Edits to a minibinder against an Alkalicoccobacillus tetratricopeptide repeat protein

The target is a tetratricopeptide repeat protein from Alkalicoccobacillus.

Target sequence: MFREAITHLDHGEYKKAQTLLLTLVKEKPNEAELQFYLASTYDGLGQETEAIPHYQQAIELGLTGVNYEKAYVQLGSSLRCIGKYAEAEKIFHSGLKEFPKNAALSVFLAITEYNLGYTRQSTQRLLTVLMEEPTNEWLQTYKKALTFYAAHLDETWTDTSDT

Starting binder sequence: MKFTKDEVLEVLEEFLELAEKTRNFRENEAEFLPFGAIIAEIGDQITNPKIRQKFLRVSMMSFRGRAPEAIAENLEELIKEYRKQ

Backbone model:
């Protein structure tokens, strides 16, 4: 069941993966990786509000490895996406304490600093990434998302589930 | 605005058709990105903030590689709301 769910995720089949992961999480609610992958299915379906508590739970339960690093980027991005800028800033800062060379955390934090009105900090952070980590693999991992946000720094979707 | 209402609806319907026929985002990723870009260009010219938000959400979902069925759901709602304009 778990390997099947991961195969669906790898193929971008988020609803199929979510069905399996909801069952697995119900049976094993304290497994950090199950919470992370369940959160990933909510993100893949554009359900950022629903993803957030599962990312938080995954981190709290002691998630490790590359998924732990991804969880900081993706939780902070989901929080920012729904307009929770102060919360997103805290998550990105916590991620950078754990992963100081993750340039995606730095760039997402810089965008969030812009949203909070911290324009000096935002600019300094971006220039530092350009000087120190311009070819960082995490920038490529999130390139498409960052391309959209570069042109749309202030867009949020706080009421998408209201209808 | 640069686009007429009929031109905008045509783009939205074409993108909906693509999203509905796509089982897996990776199958048609290269086709999704140009639609994401033009949807953003249209959305940037929309003055009604709720309608603008829906355009830009569809574009964001396309650039972030969201599930085709989720993109289709958002397109259906956007088309419904845009027709009222």
């Amino acid at each position: 069941m778990f390997r099947e769910a991961i195969t669906h995720l790898d193929h971008g089949e988020y609803k199929k993966a979510q069905t399996l992961l909801l069952t697995l999480v119900k049976e094993k609610p304290n497994e950090a990786e199950l919470q992370f992958y369940l959160a990933s299915t909510y993100d893949g379906l554009g359900q950022e509000t629903e993803a957030i508590p599962h990312y938080q739970q995954a981190i709290e339960l002691g998630l490790t490895g590359v998924n732990y690093e991804k969880a900081y980027v993706q939780l902070g991005s989901s929080l920012r996406c729904i307009g929770k800028y102060a919360e997103a800033e805290k998550i990105f800062h916590s991620g950078l304490k754990e992963f100081p060379k993750n340039a995606a955390l730095s760039v997402f934090l810089a965008i969030t600093e812009y949203n909070l009105g911290y324009t000096r900090q935002s600019t300094q952070r971006l220039l530092t990434v350009l000087m120190e980590e311009p070819t960082n693999e995490w920038l490529q991992t999130y390139k498409k998302a960052l391309t959209f946000y570069a042109a749309h720094l202030d867009e949020t979707w706080t009421d998408t589930s209201d209808t | 605005m640069k686009f007429t209402k009929d031109e905008v609806l045509e783009v939205l319907e074409e993108f909906l058709e693509l999203a509905e026929k796509t089982r897996n985002f990776r199958e048609n990723e290269a086709e999704f990105l140009p639609f994401g870009a033009i949807i953003a260009e249209i959305g940037d010219q929309i003055t009604n903030p709720k309608i603008r938000q829906k355009f830009l959400r569809v574009s964001m979902m396309s650039f972030r590689g969201r599930a085709p069925e989720a993109i289709a759901e958002n397109l259906e709602e956007l088309i419904k709301e845009y027709r009222k304009q």

All structures and binding effects described here are computed predictions, and none has been measured.

1. R64Q is predicted to make the binder looser than the starting design. In the binder's third helix, Arg64 rests against target Ala145 and hydrogen-bonds to Tyr149. The shorter glutamine keeps the first contact but loses the bond, and binder Leu33 and Ser59 also lose their packing. Reach probably matters here. The starting sequence remains the working design.

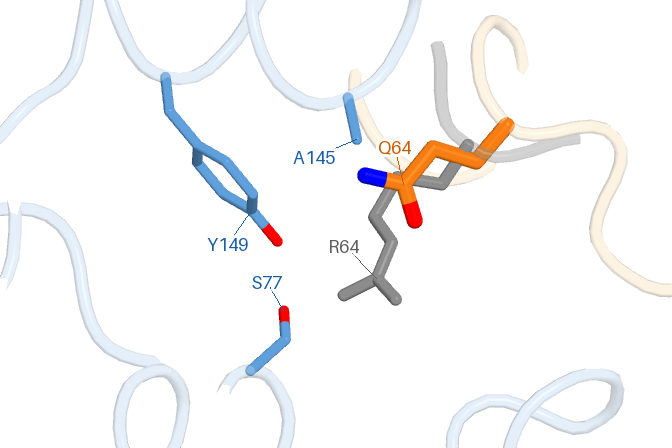
R64Q near target Ser77, Ala145 and Tyr149, with the old side chain in gray, the new one in orange and target residues in blue. The close-ups each come from a single predicted structure, whose polar contacts are dashed; the description keeps to bonds found in a majority of the models.

2. With M60E, the model is probably tighter than the working design. Met60, in the third helix, lies against the target's aromatic Phe148, Tyr149 and Trp157. Glutamate preserves this packing and adds a hydrogen bond to Tyr149, while binder Arg64 and Arg66 gain salt bridges to target Asp43. These gains apparently outweigh the like charge of nearby target Glu48. M60E is carried forward.

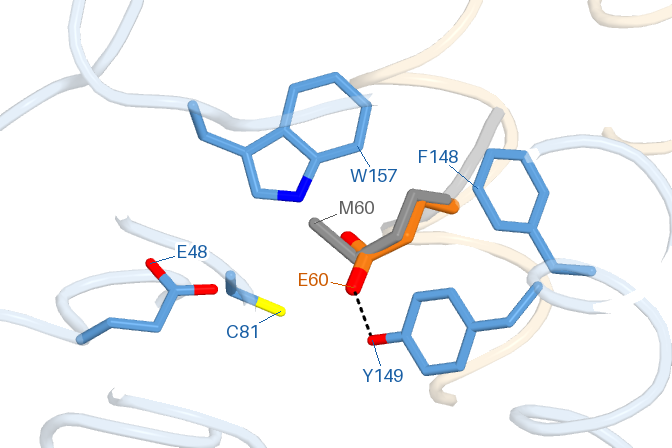
M60E with target Glu48, Cys81, Phe148, Tyr149 and Trp157.

3. The binder with R26K+P34A+F63Y is a stronger predicted hit than the working design. In the third helix, Tyr63 keeps the phenylalanine's contacts with target Lys144 and Phe148 and extends to Thr147. In the second, Lys26 gives up the arginine's hydrogen bond to the target Asp10 backbone, and position 34 has no lasting contact as either residue. Broader packing could explain the gain, but no edit is isolated. All three are kept.

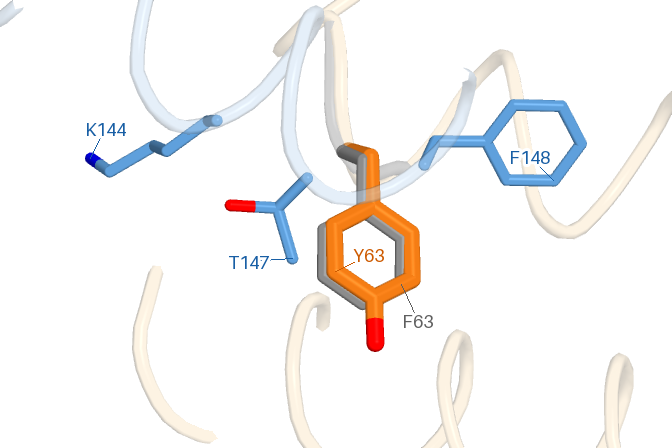
F63Y with target Lys144, Thr147 and Phe148.

4. N24D+R57Q likely makes the binder much looser than the working design. Arg57, in the third helix, forms a salt bridge with target Glu48 and a hydrogen bond to the Gly46 backbone; neutral glutamine retains only the packing on Trp157. Binder loop residue 24 still touches target His11 but no longer bonds to its backbone. Either loss may contribute, and the variant is dropped.

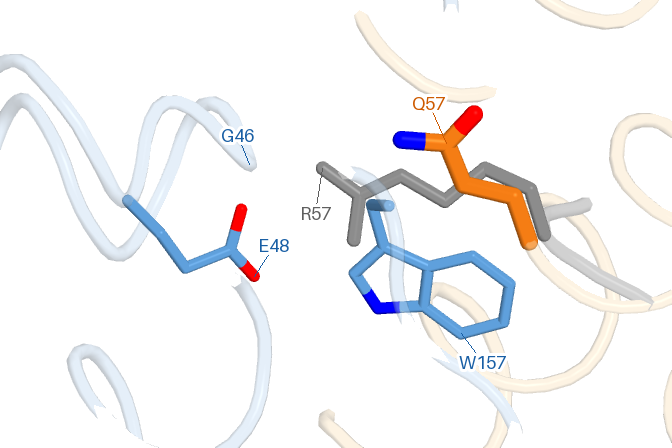
R57Q with target Gly46, Glu48 and Trp157.

5. For D44Q+R57L+E60D, the prediction is far looser binding than for the working design. The model cannot place this binder reliably, so only the former contacts offer clues. Binder Asp44, in the second helix, hydrogen-bonds to target His152. Leucine cannot reproduce the polar bonds of binder Arg57, and aspartate has less reach than Glu60. The effects cannot be separated, and none of the edits is kept.

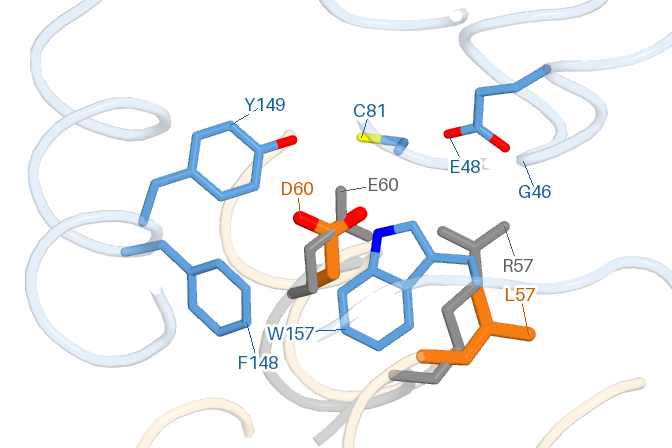
E60D and R57L with target Gly46, Glu48, Cys81, Phe148, Tyr149 and Trp157.

6. The binder with E60A is a weaker predicted hit than the working design. Alanine still touches target Phe148 and Trp157 but neither packs against nor bonds to Tyr149, and the binder's salt bridges to target Asp43 disappear. Relief from the like charge of target Glu48 seems too little compensation. Glu60 stays.

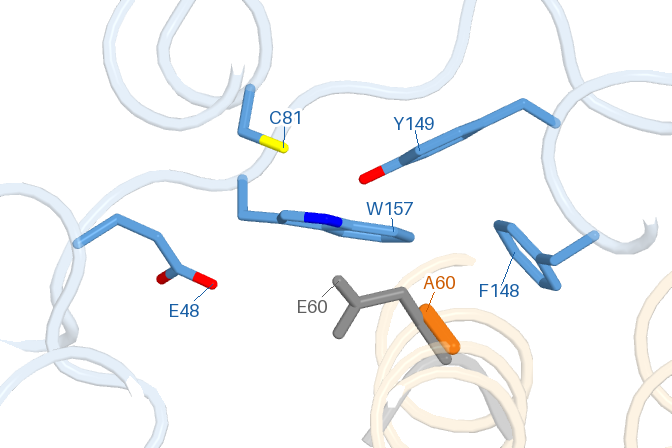
E60A with target Glu48, Cys81, Phe148, Tyr149 and Trp157.

7. N24A+I46E+Q53K is expected to leave binding about level with the working design. Binder Ala24 loses its hydrogen bond to target His11 and only grazes that residue. In the third helix, Lys53 trades a bond to the target Thr158 backbone for a salt bridge with Glu155, keeping the contacts with Thr156 and Trp157. Binder loop position 46 stays free of stable contact. The changes may offset one another or each matter little; none is adopted.

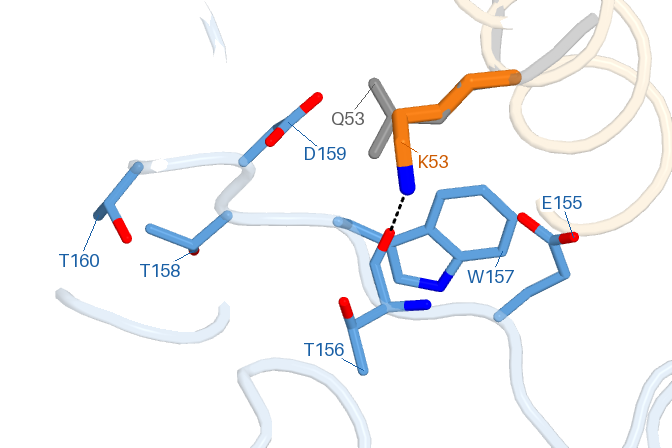
Q53K with target Glu155, Thr156, Trp157, Thr158, Asp159 and Thr160.

8. With L56K+E69I, the model is probably much looser than the working design, and no dependable bound arrangement emerges. Leu56, in the third helix, normally nestles against target His152, Glu155 and Trp157, where a charged lysine may be costly to bury. In the fourth helix, isoleucine removes the acid lying beside target Lys15. Either edit could be responsible, and both are discarded.

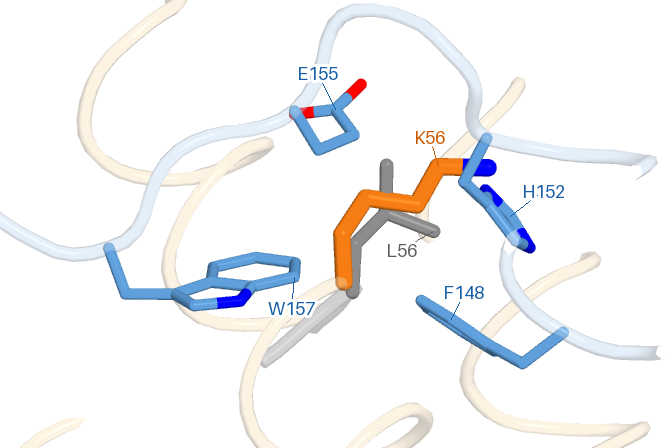
L56K with target Phe148, His152, Glu155 and Trp157.

9. The binder with M1S+R64W is a stronger predicted hit than the working design. Trp64 forfeits the arginine's salt bridge to target Asp43 but keeps a hydrogen bond to Tyr149 and packs among Ser77, Phe108, Tyr142, Ala145 and Tyr149. Binder Glu60 also gains a bond to target Trp157. Position 1 has no persistent contact before or after, so the indole filling this largely aromatic pocket is the likelier cause, though it is not tested alone. Both edits are carried forward.

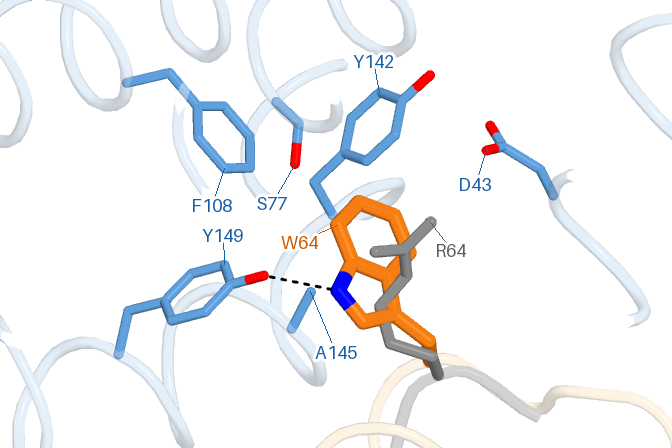
R64W with target Asp43, Ser77, Phe108, Tyr142, Ala145 and Tyr149.

10. W64F likely makes the binder far looser than the working design. Phenylalanine touches target Ala145 and Tyr149 but falls short of Ser77, Phe108 and Tyr142, and it has no ring NH with which to hydrogen-bond. Binder Glu60 loses its hold on Tyr149 as well. An aromatic ring alone appears insufficient: the pocket seems to reward both size and a donor. Trp64 is retained.

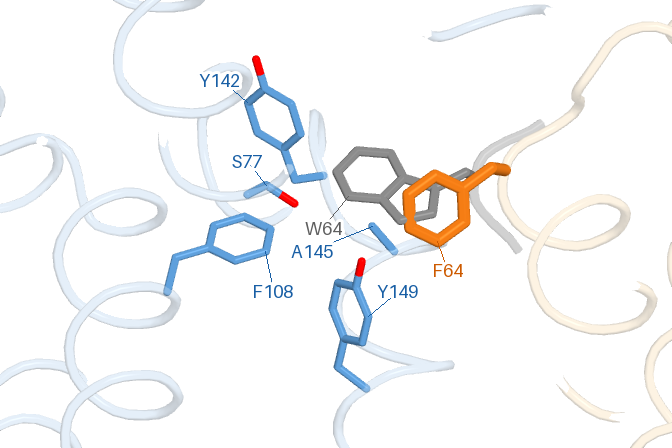
W64F with target Ser77, Phe108, Tyr142, Ala145 and Tyr149.

11. For L33R+E60G, predicted binding is much looser than for the working design, with no trustworthy model of the complex. Leu33, in the second helix, lies against target Lys144, so arginine would bring like charges together. Glycine removes the side chain that links binder position 60 to the target's aromatic cluster. This variant cannot apportion the loss and is set aside.

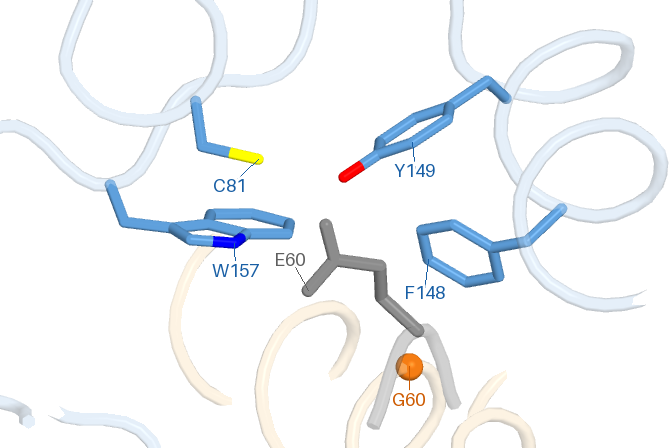
E60G with target Cys81, Phe148, Tyr149 and Trp157.

12. The binder with E60G alone is a weaker predicted hit than the working design. Glycine merely brushes target Phe148, and the bonds to Tyr149 and Trp157 vanish. Binder Trp64 exchanges target Ser77 and Phe108 for Cys81 and Phe148, suggesting that Glu60 helps position it. The milder loss implies that L33R adds harm in the previous variant. Glu60 stays.

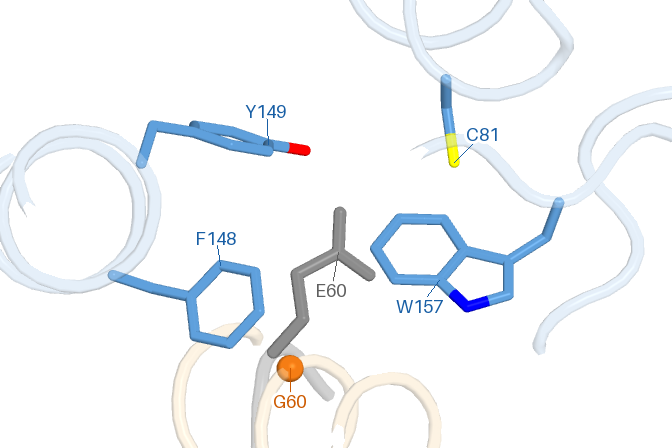
E60G with target Cys81, Phe148, Tyr149 and Trp157.

13. Y63K is predicted to make the binder much looser than the working design. Lysine still lies against target Lys144 and Phe148 but misses Thr147, and neighboring binder Trp64 loses its packing on target Ser77 and Tyr149. A flexible cation beside Lys144 is probably a poor substitute for a broad, neutral ring. Tyr63 is retained.

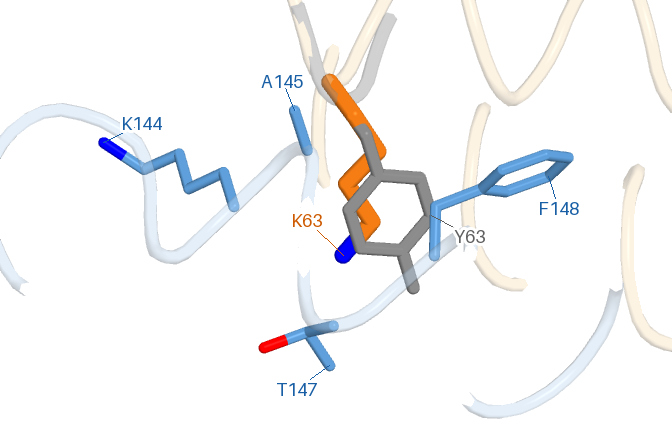
Y63K with target Lys144, Ala145, Thr147 and Phe148.

14. With Y63H+R66Q+E73Y, the model is probably looser than the working design. The smaller ring of binder His63 does not reach target Thr147. In the following loop, Gln66 keeps the bond to the target Asp43 backbone but replaces the salt bridge to Glu48 with a hydrogen bond. In the fourth helix, Tyr73 loses the glutamate's salt bridge to target Lys15. Any of these could cost affinity, and none is adopted.

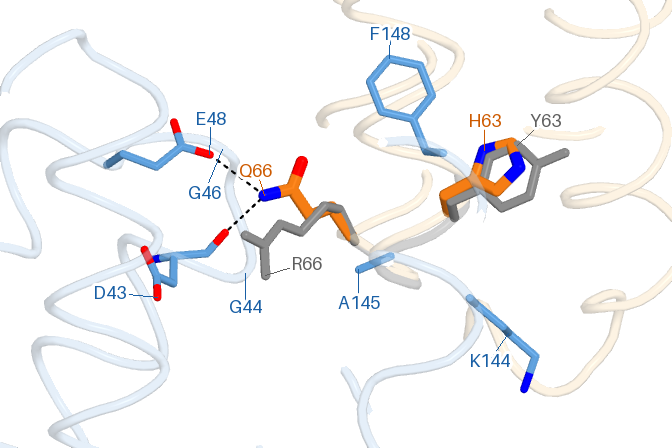
R66Q and Y63H with target Asp43, Gly44, Gly46, Glu48, Lys144, Ala145 and Phe148.

15. The binder with E69D+E73D is predicted to be a hit comparable to the working design. Both fourth-helix positions remain acidic. Asp73 preserves the salt bridge to target Lys15, and Asp69 gains one while losing contact with Leu45. Charge may matter more than length here. The working design is unchanged.

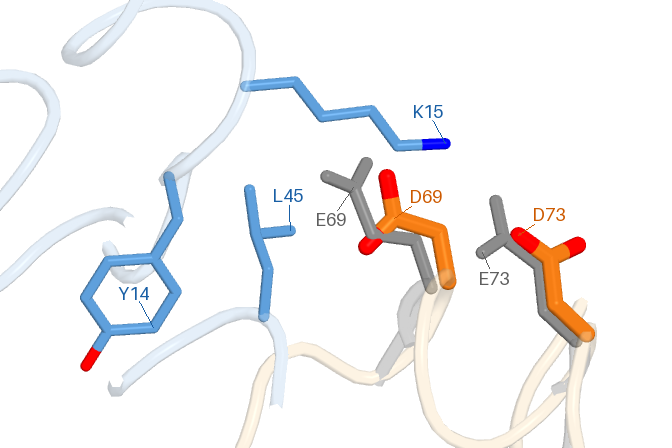
E69D and E73D with target Tyr14, Lys15 and Leu45.

16. L33Y+R57K likely leaves the binder neither tighter nor looser than the working design. Binder Tyr33 rests on target Lys144 as leucine did, and Lys57 reproduces the arginine's contacts with target Gly46, Glu48 and Trp157. The salt bridges from binder Glu29 to target Lys144 and from binder Arg66 to target Glu48 lapse without evident net cost. Both replacements seem to preserve the chemistry required, but they are not carried forward.

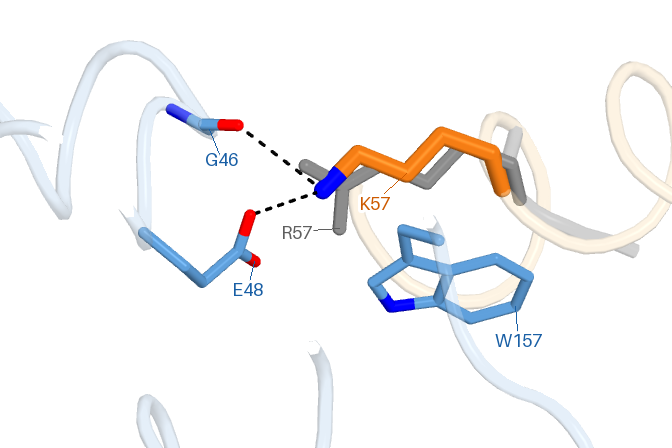
R57K with target Gly46, Glu48 and Trp157.

The best design overall is variant 9, which carries M1S+R26K+P34A+M60E+F63Y+R64W. It is predicted to bind far better than the start, with a confidently modelled interface.

Final binder sequence: SKFTKDEVLEVLEEFLELAEKTRNFKENEAEFLAFGAIIAEIGDQITNPKIRQKFLRVSEMSYWGRAPEAIAENLEELIKEYRKQ

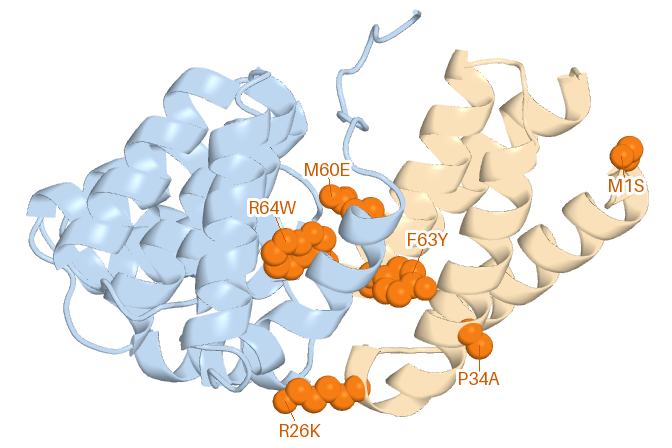
The whole final complex, with the target in pale blue, the binder in pale orange and side chains that differ from the start as orange spheres.

The predictions favor an interface centered on the binder's third helix. Position 64 does best with tryptophan, which fills the pocket lined by target Ser77, Phe108, Tyr142 and Ala145 while bonding to Tyr149. Position 60 favors glutamate, long enough to pack against target Phe148 and bond to Tyr149 and Trp157. Position 63 suits a broad aromatic such as tyrosine, spanning target Lys144, Thr147 and Phe148.

Around this core, the evidence comes from combined edits and is less certain. It favors arginine or lysine at binder position 57, facing target Glu48; leucine at 56, against target Trp157; an uncharged packing residue at 33; and acids at 69 and 73, beside target Lys15. Binder Asp44 and Arg66 are also reasonable to keep.

The predictions argue against glutamine or phenylalanine at binder position 64, alanine or glycine at 60, and positive charge next to target Lys144 at 63 or 33. More tentatively, they disfavor removing the charge at 57 or introducing one at 56.